The target is a peptidase inhibitor family I36 protein from unclassified Streptomyces, and the binder is a small protein of 66 residues.

Target sequence: MGRSSLYRDDDFRGGQVSLTNSVTGITHLSNYGFNDEADSFYNNHNKDAAWYTDANYNGRRVCMHSLSSNRSFSFQDSDEASSTRKLSSATSC

Starting binder sequence: SPESERLLREMKDIYQEMVRKGISSRSPEGRALLDKMYDKLHIIMRNKNYEASDKAINLLKAAAAQ

A model of the two together, with the target as the first chain:
């Protein structure tokens, strides 16, 4: 099944957190020791997902489009993620 | 899809070359090979082939760890 993952380092290296069938959102990446850590992602799922600069899906939203990846976050996005979730059809990218 | 399977084979070949020649993913040559693998992954994902995409992701992770 589909999985969406954020990685600490570029090119999907280092520690990760994942959105799965059972984990559809993470309100506080700090609970996973992963706050302000993300530097790459892949989204191998049929739903868009997003990460956010603040906890509880607040702040600036950055899309993780369905069936996409970003091997190395921009300077503006590097080490900014604080929450992440799968999106609904209504909130999709 | 034939395109996704071809691209996946090409990615496997790149990874095998890196291992065979001891090419570090952090060397200039290794980074260039990773770039080629990433371009192919991108196409596979756009083809909506989840199984091939999963395999391609794992190959890229392995190559990045080389």
């Amino acid at each position: 099944m589909g999985r969406s993952s954020l990685y600490r380092d570029d090119d999907f290296r280092g520690g990760q957190v994942s959105l799965t069938n059972s984990v559809t959102g993470i309100t506080h990446l700090s609970n996973y020791g992963f706050n302000d850590e993300a530097d790459s992602f892949y989204n191998n799922h049929n739903k868009d997902a997003a990460w956010y600069t603040d906890a509880n899906y607040n702040g600036r939203r950055v899309c993780m489009h369905s069936l996409s990846s970003n091997r190395s976050f921009s300077f503006q996005d590097s080490d900014e993620a604080s929450s992440t979730r799968k999106l609904s059809s209504a909130t999709s990218c | 899809s034939p395109e996704s399977e071809r691209l996946l084979r090409e990615m496997k070949d790149i990874y095998q070359e890196m291992v065979r020649k001891g090419i570090s993913s952090r060397s200039p040559e290794g980074r260039a090979l990773l770039d080629k693998m990433y371009d192919k992954l991108h196409i596979i994902m756009r083809n909506k082939n989840y199984e091939a995409s999963d395999k391609a992701i794992n190959l890229l992770k392995a190559a990045a760890a080389q």

No laboratory measurement stands behind what follows: a structure prediction model supplied the structures, and its own rating of each interface decided whether an edit was called helpful or harmful.

The first candidate took the starting design as the incumbent and carried two edits, Arg26Glu and Tyr50Gln. Together they were predicted to hurt badly, so the incumbent stayed. Binder Tyr50, on the third helix, had packed against the target's Asn44, His45, Asn46 and Leu67, while its backbone hydrogen-bonded to Asn44. Arg26, in a loop, had sat near target Arg13, a like charge. The model could not place the candidate confidently, so its new contacts cannot be read. Losing the broad aromatic ring of Tyr50 may have mattered, but the pair cannot be separated.

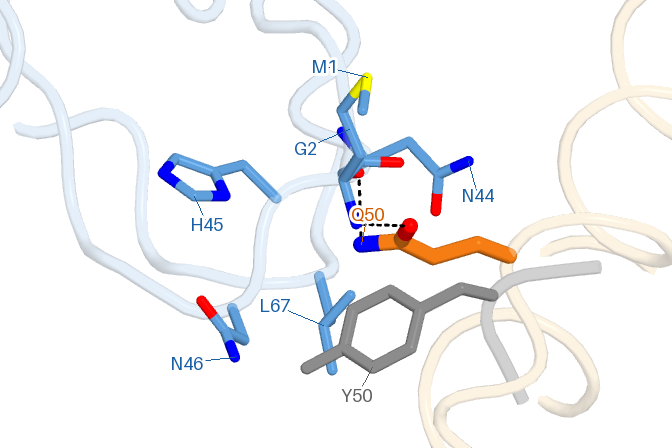
Close-up of Tyr50Gln, with the old side chain gray, the new one orange, and the target's Met1, Gly2, Asn44, His45, Asn46 and Leu67 blue. In every panel, a dashed line is a polar contact in that particular model; the discussion ignores those that don't recur across predictions.

The next candidate paired Arg46Trp with Tyr50Met. Its predicted grip on the target was far looser than the incumbent's, which was kept. Arg46, on the second helix, had made no steady contact with the target, whereas Tyr50 was the same well-packed residue as before. Methionine is greasy but has no ring, which may make it a poor stand-in there. Again no trustworthy placement emerged, and the tryptophan may share the blame.

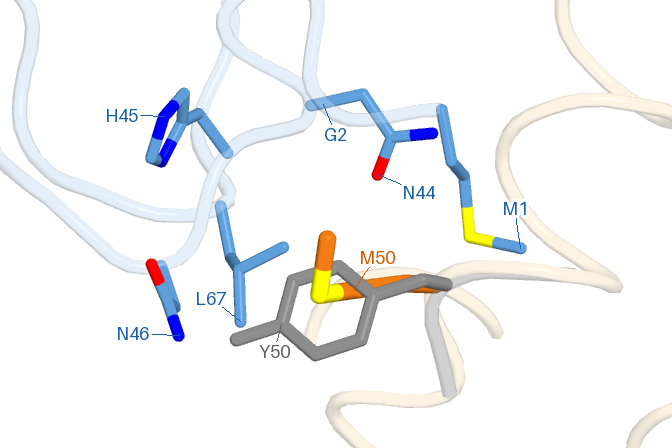
Close-up of Tyr50Met, with the target's Met1, Gly2, Asn44, His45, Asn46 and Leu67.

Then came Met45Tyr with Ala64Tyr. Per the run, this pair appeared to compromise predicted binding severely, and neither edit was carried forward. Met45, on the second helix, had packed on the target's Asn44, Leu67 and Ser68. Ala64, near the end of the third helix, had rested against Arg13 and hydrogen-bonded to it through its backbone. Both edits put a bulky ring where a slimmer side chain had fitted, so crowding is a reasonable inference, though the model settled on no clear arrangement.

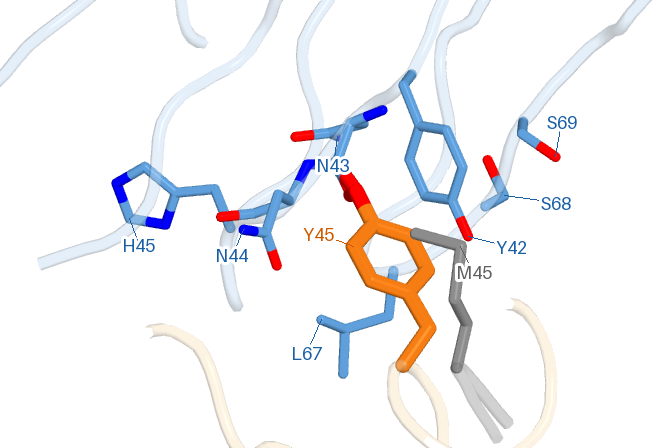
Close-up of Met45Tyr, with the target's Tyr42, Asn43, Asn44, His45, Leu67, Ser68 and Ser69.

Tyr38Trp and Arg46Met were tried together next. The changes were predicted to hurt badly, and the incumbent held. Tyr38, on the second helix, had used its side chain to hydrogen-bond to both the backbone and the side chain of target Ser69, and had packed on Arg71. Arg46 had no steady partner to lose. Since the candidate's pose was uncertain, the contacts could not show which edit did the damage.

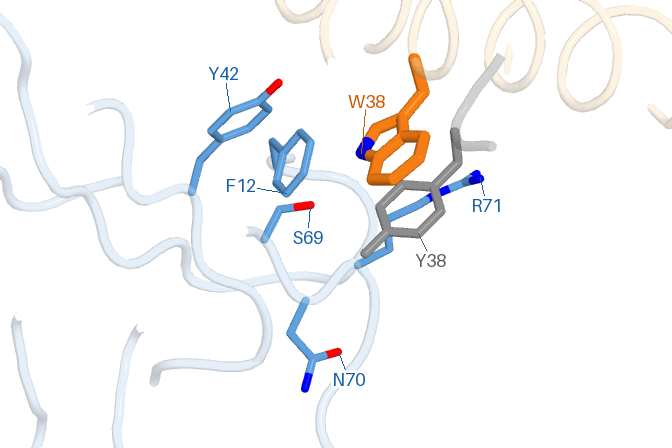
Close-up of Tyr38Trp, with the target's Phe12, Tyr42, Ser69, Asn70 and Arg71.

With Tyr50Arg and Ala64Thr, the candidate's predicted grip was much looser than before, and the incumbent remained. This time the contacts could be read. Arg50 kept the backbone hydrogen bond to target Asn44, added one from its side chain to Asn44's backbone, and packed on Met1 and Asn44. It gave up the packing on His45, Asn46 and Leu67, however, which a charged, non-aromatic side chain may not easily replace. Thr64 touched Asp11 and Arg13. Either edit could have contributed.

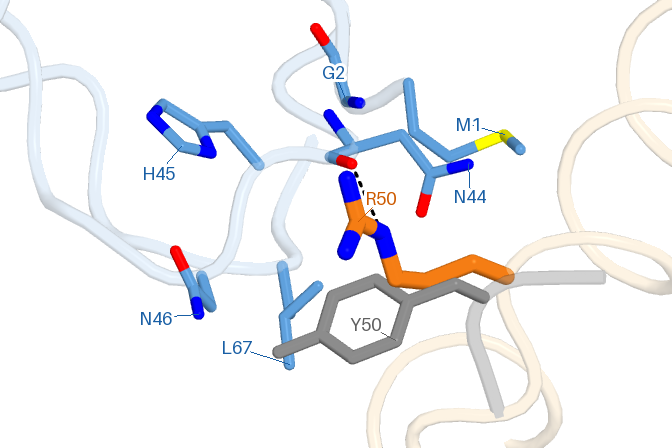
Close-up of Tyr50Arg, with the target's Met1, Gly2, Asn44, His45, Asn46 and Leu67.

Another candidate combined Tyr38Gln with Arg46Met. Per the run, the pair appeared to compromise predicted binding strongly, leaving the incumbent in place. Gln38 still hydrogen-bonded to the side chain of target Ser69, gained a hydrogen bond to Arg71 and kept packing there, but the bond to Ser69's backbone was gone. Met46 made only a slight contact with Leu67. Nearby, binder Tyr50 lost its packing on His45, Asn46 and Leu67. Polarity alone, it seems, did not make glutamine a substitute for tyrosine.

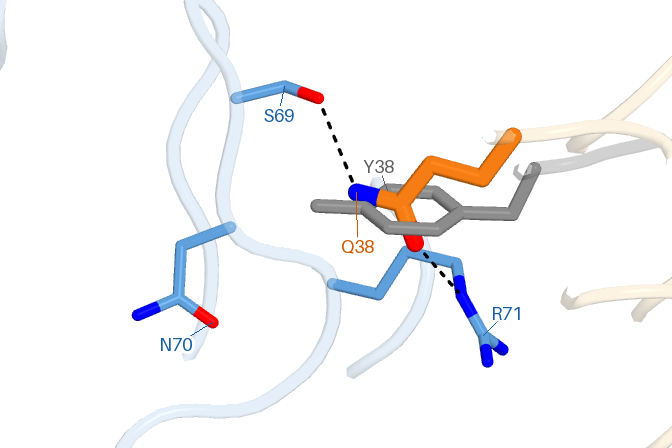
Close-up of Tyr38Gln, with the target's Ser69, Asn70 and Arg71.

Lys55Ile and Lys61Leu followed, both on the third helix. They were predicted to hurt, plainly but less drastically, and were not kept. Residue 55 had no steady contact before or after. Lys61 had hydrogen-bonded to target Tyr7 and packed on Tyr7 and Phe12; Leu61 retained only the packing on Phe12. The likely cost was the polar end of lysine, which leucine lacks, although Lys55Ile cannot be ruled out as a contributor.

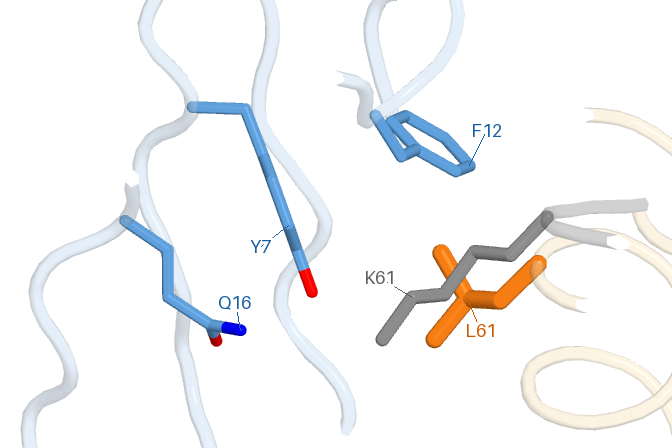
Close-up of Lys61Leu, with the target's Tyr7, Phe12 and Gln16.

Ala64Met was tested alone. The candidate's predicted grip was far looser than the incumbent's, which stayed. Because nothing else had changed, the effect belongs to this edit. Alanine had lain close to target Arg13, and the much longer methionine probably needed room that was not there. The model offered no dependable pose in which to check that idea.

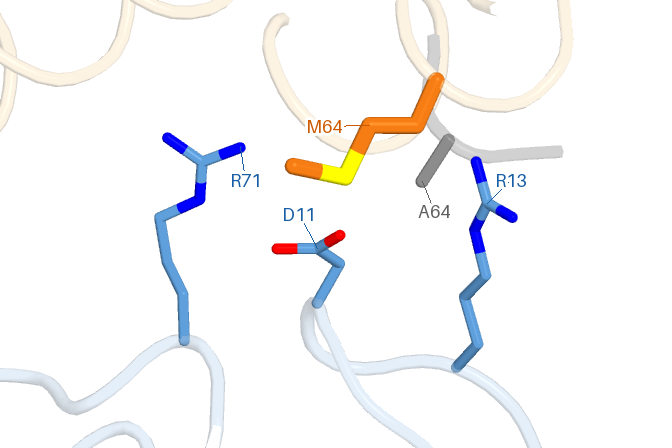
Close-up of Ala64Met, with the target's Asp11, Arg13 and Arg71.

Tyr38Trp then returned, without a partner. Per the run, it appeared to compromise predicted binding heavily on its own, so Tyr38 was retained. Trp38 hydrogen-bonded to the target's Asp11 and packed on Phe12, Ser69 and Arg71, a larger set of neighbors than tyrosine had. What it lost was both hydrogen bonds to Ser69. The bond to Ser69's backbone was also missing with glutamine, so it may be the feature that matters; extra packing did not make up for it.

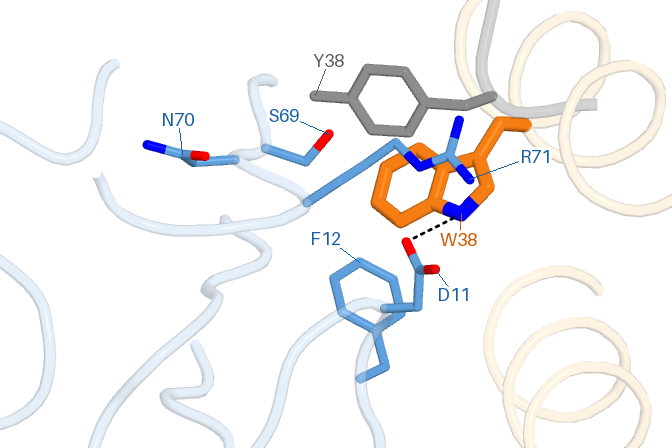
Close-up of Tyr38Trp as a single edit, with the target's Asp11, Phe12, Ser69, Asn70 and Arg71.

Met45Tyr also came back as a single edit. It was predicted to hurt badly, and the incumbent kept its methionine. The earlier failure at this position therefore did not depend on the edit at Ala64. Methionine is slender and flexible, while tyrosine carries a rigid ring, so a poor fit against the target's Asn44, Leu67 and Ser68 is plausible. No confident structure was available to confirm it.

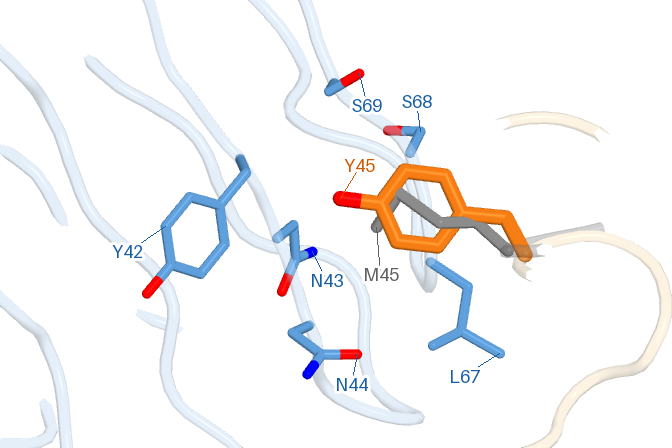
Close-up of Met45Tyr as a single edit, with the target's Tyr42, Asn43, Asn44, Leu67, Ser68 and Ser69.

Arg26Met removed the positive charge facing target Arg13. The candidate's predicted grip was looser than before, a plain loss, and the edit was dropped. One might expect relief from repulsion to help, yet Met26 found no steady contact. Elsewhere, binder Ile57 lost its packing on Asn44 and Lys61 its hydrogen bond to Tyr7, while Ser53 and Asp54 gained backbone hydrogen bonds to Tyr42. These mixed shifts do not clearly explain the result.

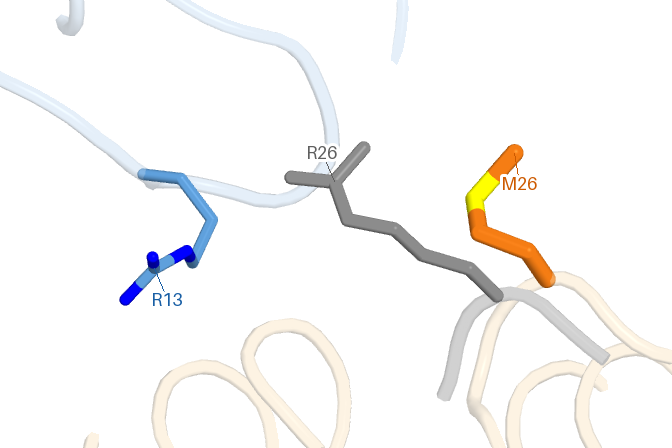
Close-up of Arg26Met, with the target's Arg13.

Met45Gln and Lys48Arg were then made together. Per the run, the pair appeared to boost predicted binding, and this candidate became the new incumbent, carrying both edits. Gln45 still packed on target Leu67 and Ser68 and added a hydrogen bond to Ser69, but lost Asn44. Arg48, in the loop after the second helix, kept lysine's packing on Leu67 and hydrogen-bonded to both the backbone and side chain of Ser66. The added polar contacts may have helped, though the two edits' shares are unknown.

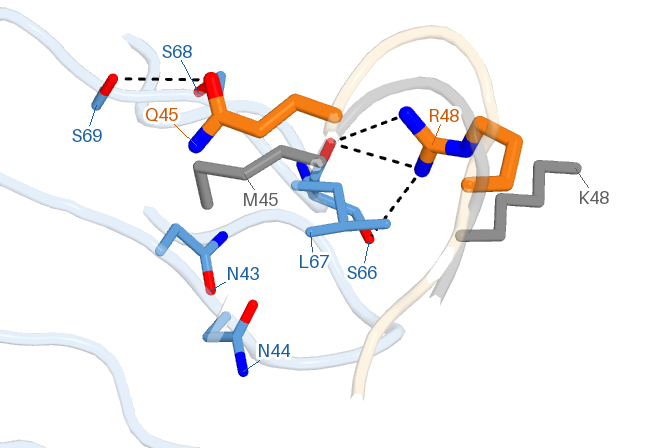
Close-up of Met45Gln and Lys48Arg, with the target's Asn43, Asn44, Ser66, Leu67, Ser68 and Ser69.

On that new background, Ile57Ala and Ala64Arg were tried. They were predicted to hurt badly, and the incumbent was unchanged. Ile57, on the third helix, had packed on the target's Tyr42 and Asn44, and alanine is much smaller. Ala64 had packed on Asp11 and Arg13; arginine there is both bulky and of like charge to Arg13. Either problem could be serious, but the pose was too uncertain to apportion the loss.

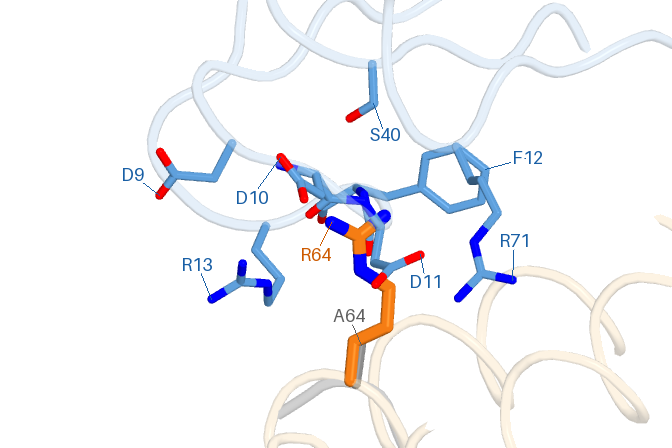
Close-up of Ala64Arg laid onto the earlier design's pose, with the target's Asp9, Asp10, Asp11, Phe12, Arg13, Ser40 and Arg71.

Gln45Met, which restored the original residue, was joined by Ile57Leu. The candidate's predicted grip was tighter than before, and it became the incumbent with both edits, still carrying Arg48. Met45 packed on target Tyr42, Asn44, Leu67 and Ser68, and Leu57 on Phe12 and Tyr42. Arg48 lost its hydrogen bonds to Ser66 but still packed on Leu67. Better greasy packing is a fair inference for the pair, not a proven credit to either.

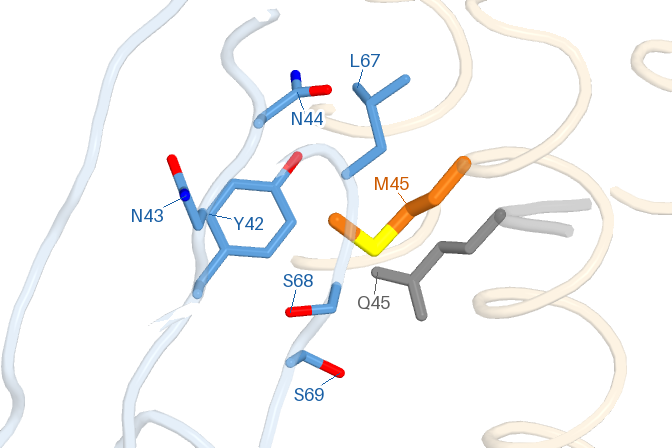
Close-up of Gln45Met, with the target's Tyr42, Asn43, Asn44, Leu67, Ser68 and Ser69.

Leu41Arg and Arg48Met came next. Per the run, they appeared to compromise predicted binding severely, so Leu41 and Arg48 were kept. Leu41, on the second helix, had packed on target Phe12, where a charged arginine would probably be unwelcome. Arg48 had packed on Leu67, something methionine might also manage. Without a reliable pose, neither edit could be singled out.

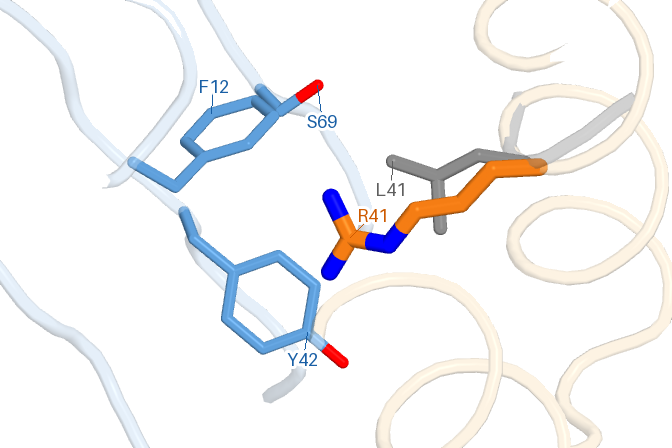
Close-up of Leu41Arg laid onto the earlier design's pose, with the target's Phe12, Tyr42 and Ser69.

Asn58Asp changed one residue on the third helix. It was predicted to help, and the candidate became the incumbent. Asparagine had made no steady contact; aspartate formed a salt bridge with the target's Arg3, a natural match of opposite charges. Close by, binder Asp54 gained packing on Gly2 and a side-chain hydrogen bond to Arg3's backbone, and Tyr50 packed on Met1. Leu41's firm packing on Phe12 weakened, evidently a tolerable price.

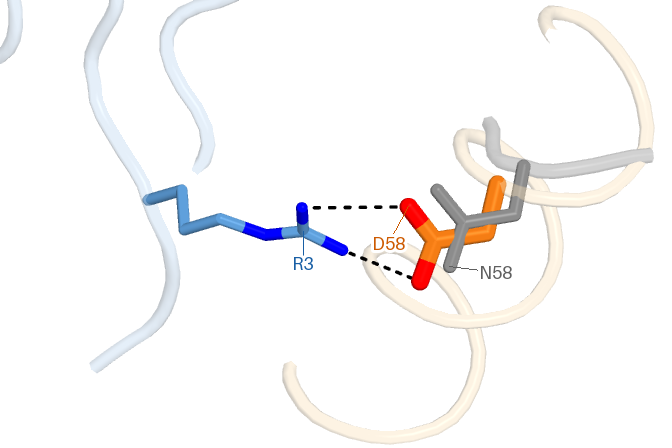
Close-up of Asn58Asp, with the target's Arg3.

Asp58His was then paired with Ala65Gly. The candidate's predicted grip was looser than the incumbent's, plainly so, and both edits were dropped. His58 made no steady contact, so the salt bridge to target Arg3 vanished, along with Asp54's contacts to Gly2 and Arg3's backbone. That fits a need for negative charge at position 58. Residue 65 grazed Arg13 both before and after, but glycine can loosen a helix, so its part remains open.

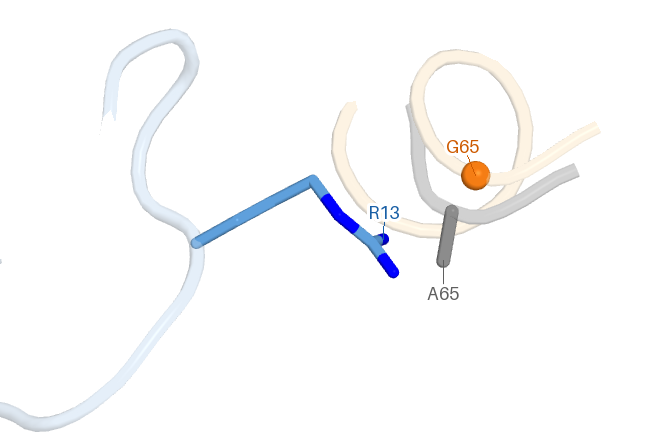
Close-up of Ala65Gly, with the target's Arg13.

Lys61Gly was tested alone. Per the run, it appeared to compromise predicted binding greatly, and lysine stayed. In this incumbent, Lys61 packed on target Phe12 and hydrogen-bonded to Gln16, despite lying near the like-charged Arg3. Glycine has no side chain to do either job, and it may also have made the helix more flexible. No confident pose was found.

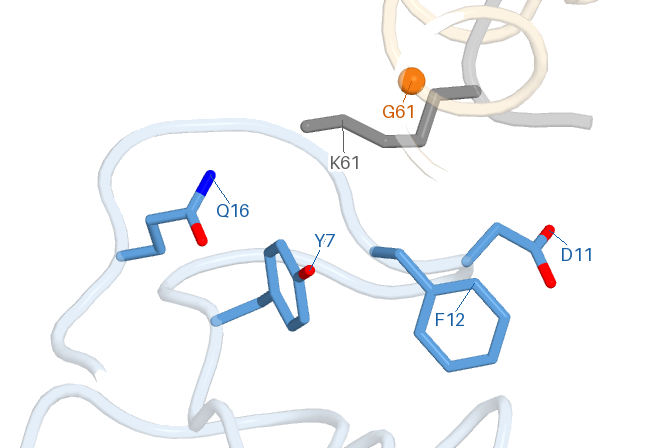
Close-up of Lys61Gly, with the target's Tyr7, Asp11, Phe12 and Gln16.

Leu41Ala trimmed a greasy side chain on the second helix. It was predicted to hurt, a plain loss rather than a drastic one, and leucine was retained. Leu41 had only lightly touched the target's Phe12, Tyr42 and Ser69; Ala41 grazed Tyr42 alone. Binder Met45 lost its packing on Asn44, and Asp54 its contacts with Gly2 and Arg3's backbone. Even a modest greasy contact thus seemed worth keeping, probably because alanine fills less space.

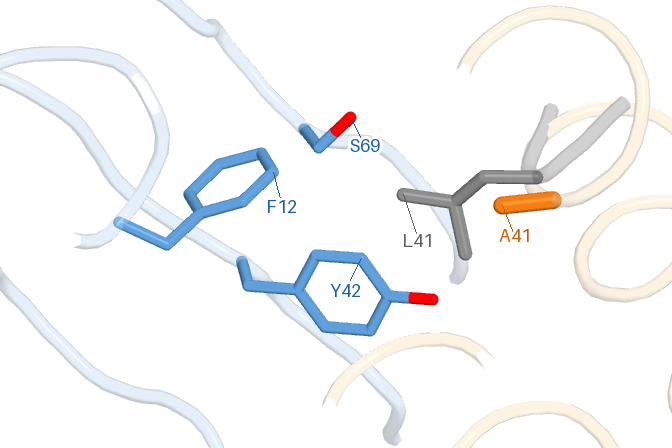
Close-up of Leu41Ala, with the target's Phe12, Tyr42 and Ser69.

The best design overall was therefore the Asn58Asp candidate. It differs from the start by Lys48Arg, Ile57Leu and Asn58Asp, with Met45 back in place, and was predicted to be far better than the starting design.

Final binder sequence: SPESERLLREMKDIYQEMVRKGISSRSPEGRALLDKMYDKLHIIMRNRNYEASDKALDLLKAAAAQ

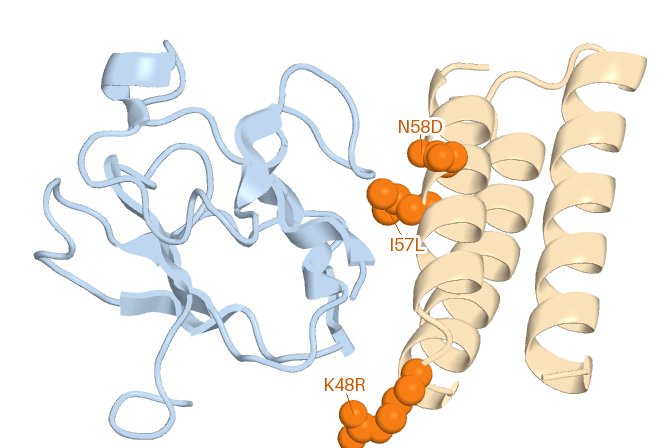
The whole final complex, with the target pale blue, the binder pale orange, and the side chains that differ from the start shown as orange spheres.

For this target, the predictions favor a binder that keeps tyrosine at position 38, where it bonds to target Ser69 and packs on Phe12 and Arg71; tryptophan failed there alone, and glutamine failed alongside another edit. They also favor Tyr50 against Asn44, His45 and Leu67, though every replacement there was tested with a second edit. Position 45 suits a slim, flexible side chain: tyrosine was clearly disfavored, while methionine and glutamine both appeared in improved designs. Leucine is favored at 41, and probably at 57, to cover Phe12 and Tyr42. Position 58 wants a negative charge to meet Arg3, and 61 a lysine that can both pack on Phe12 and reach a polar partner. Arginine at 48 is promising but was never isolated. Position 64, beside Arg13, should stay small, as methionine alone was damaging and every larger residue tried there came with a loss. Finally, removing a like charge is no guaranteed gain, as Arg26Met showed. All of this remains a set of predictions to be tested.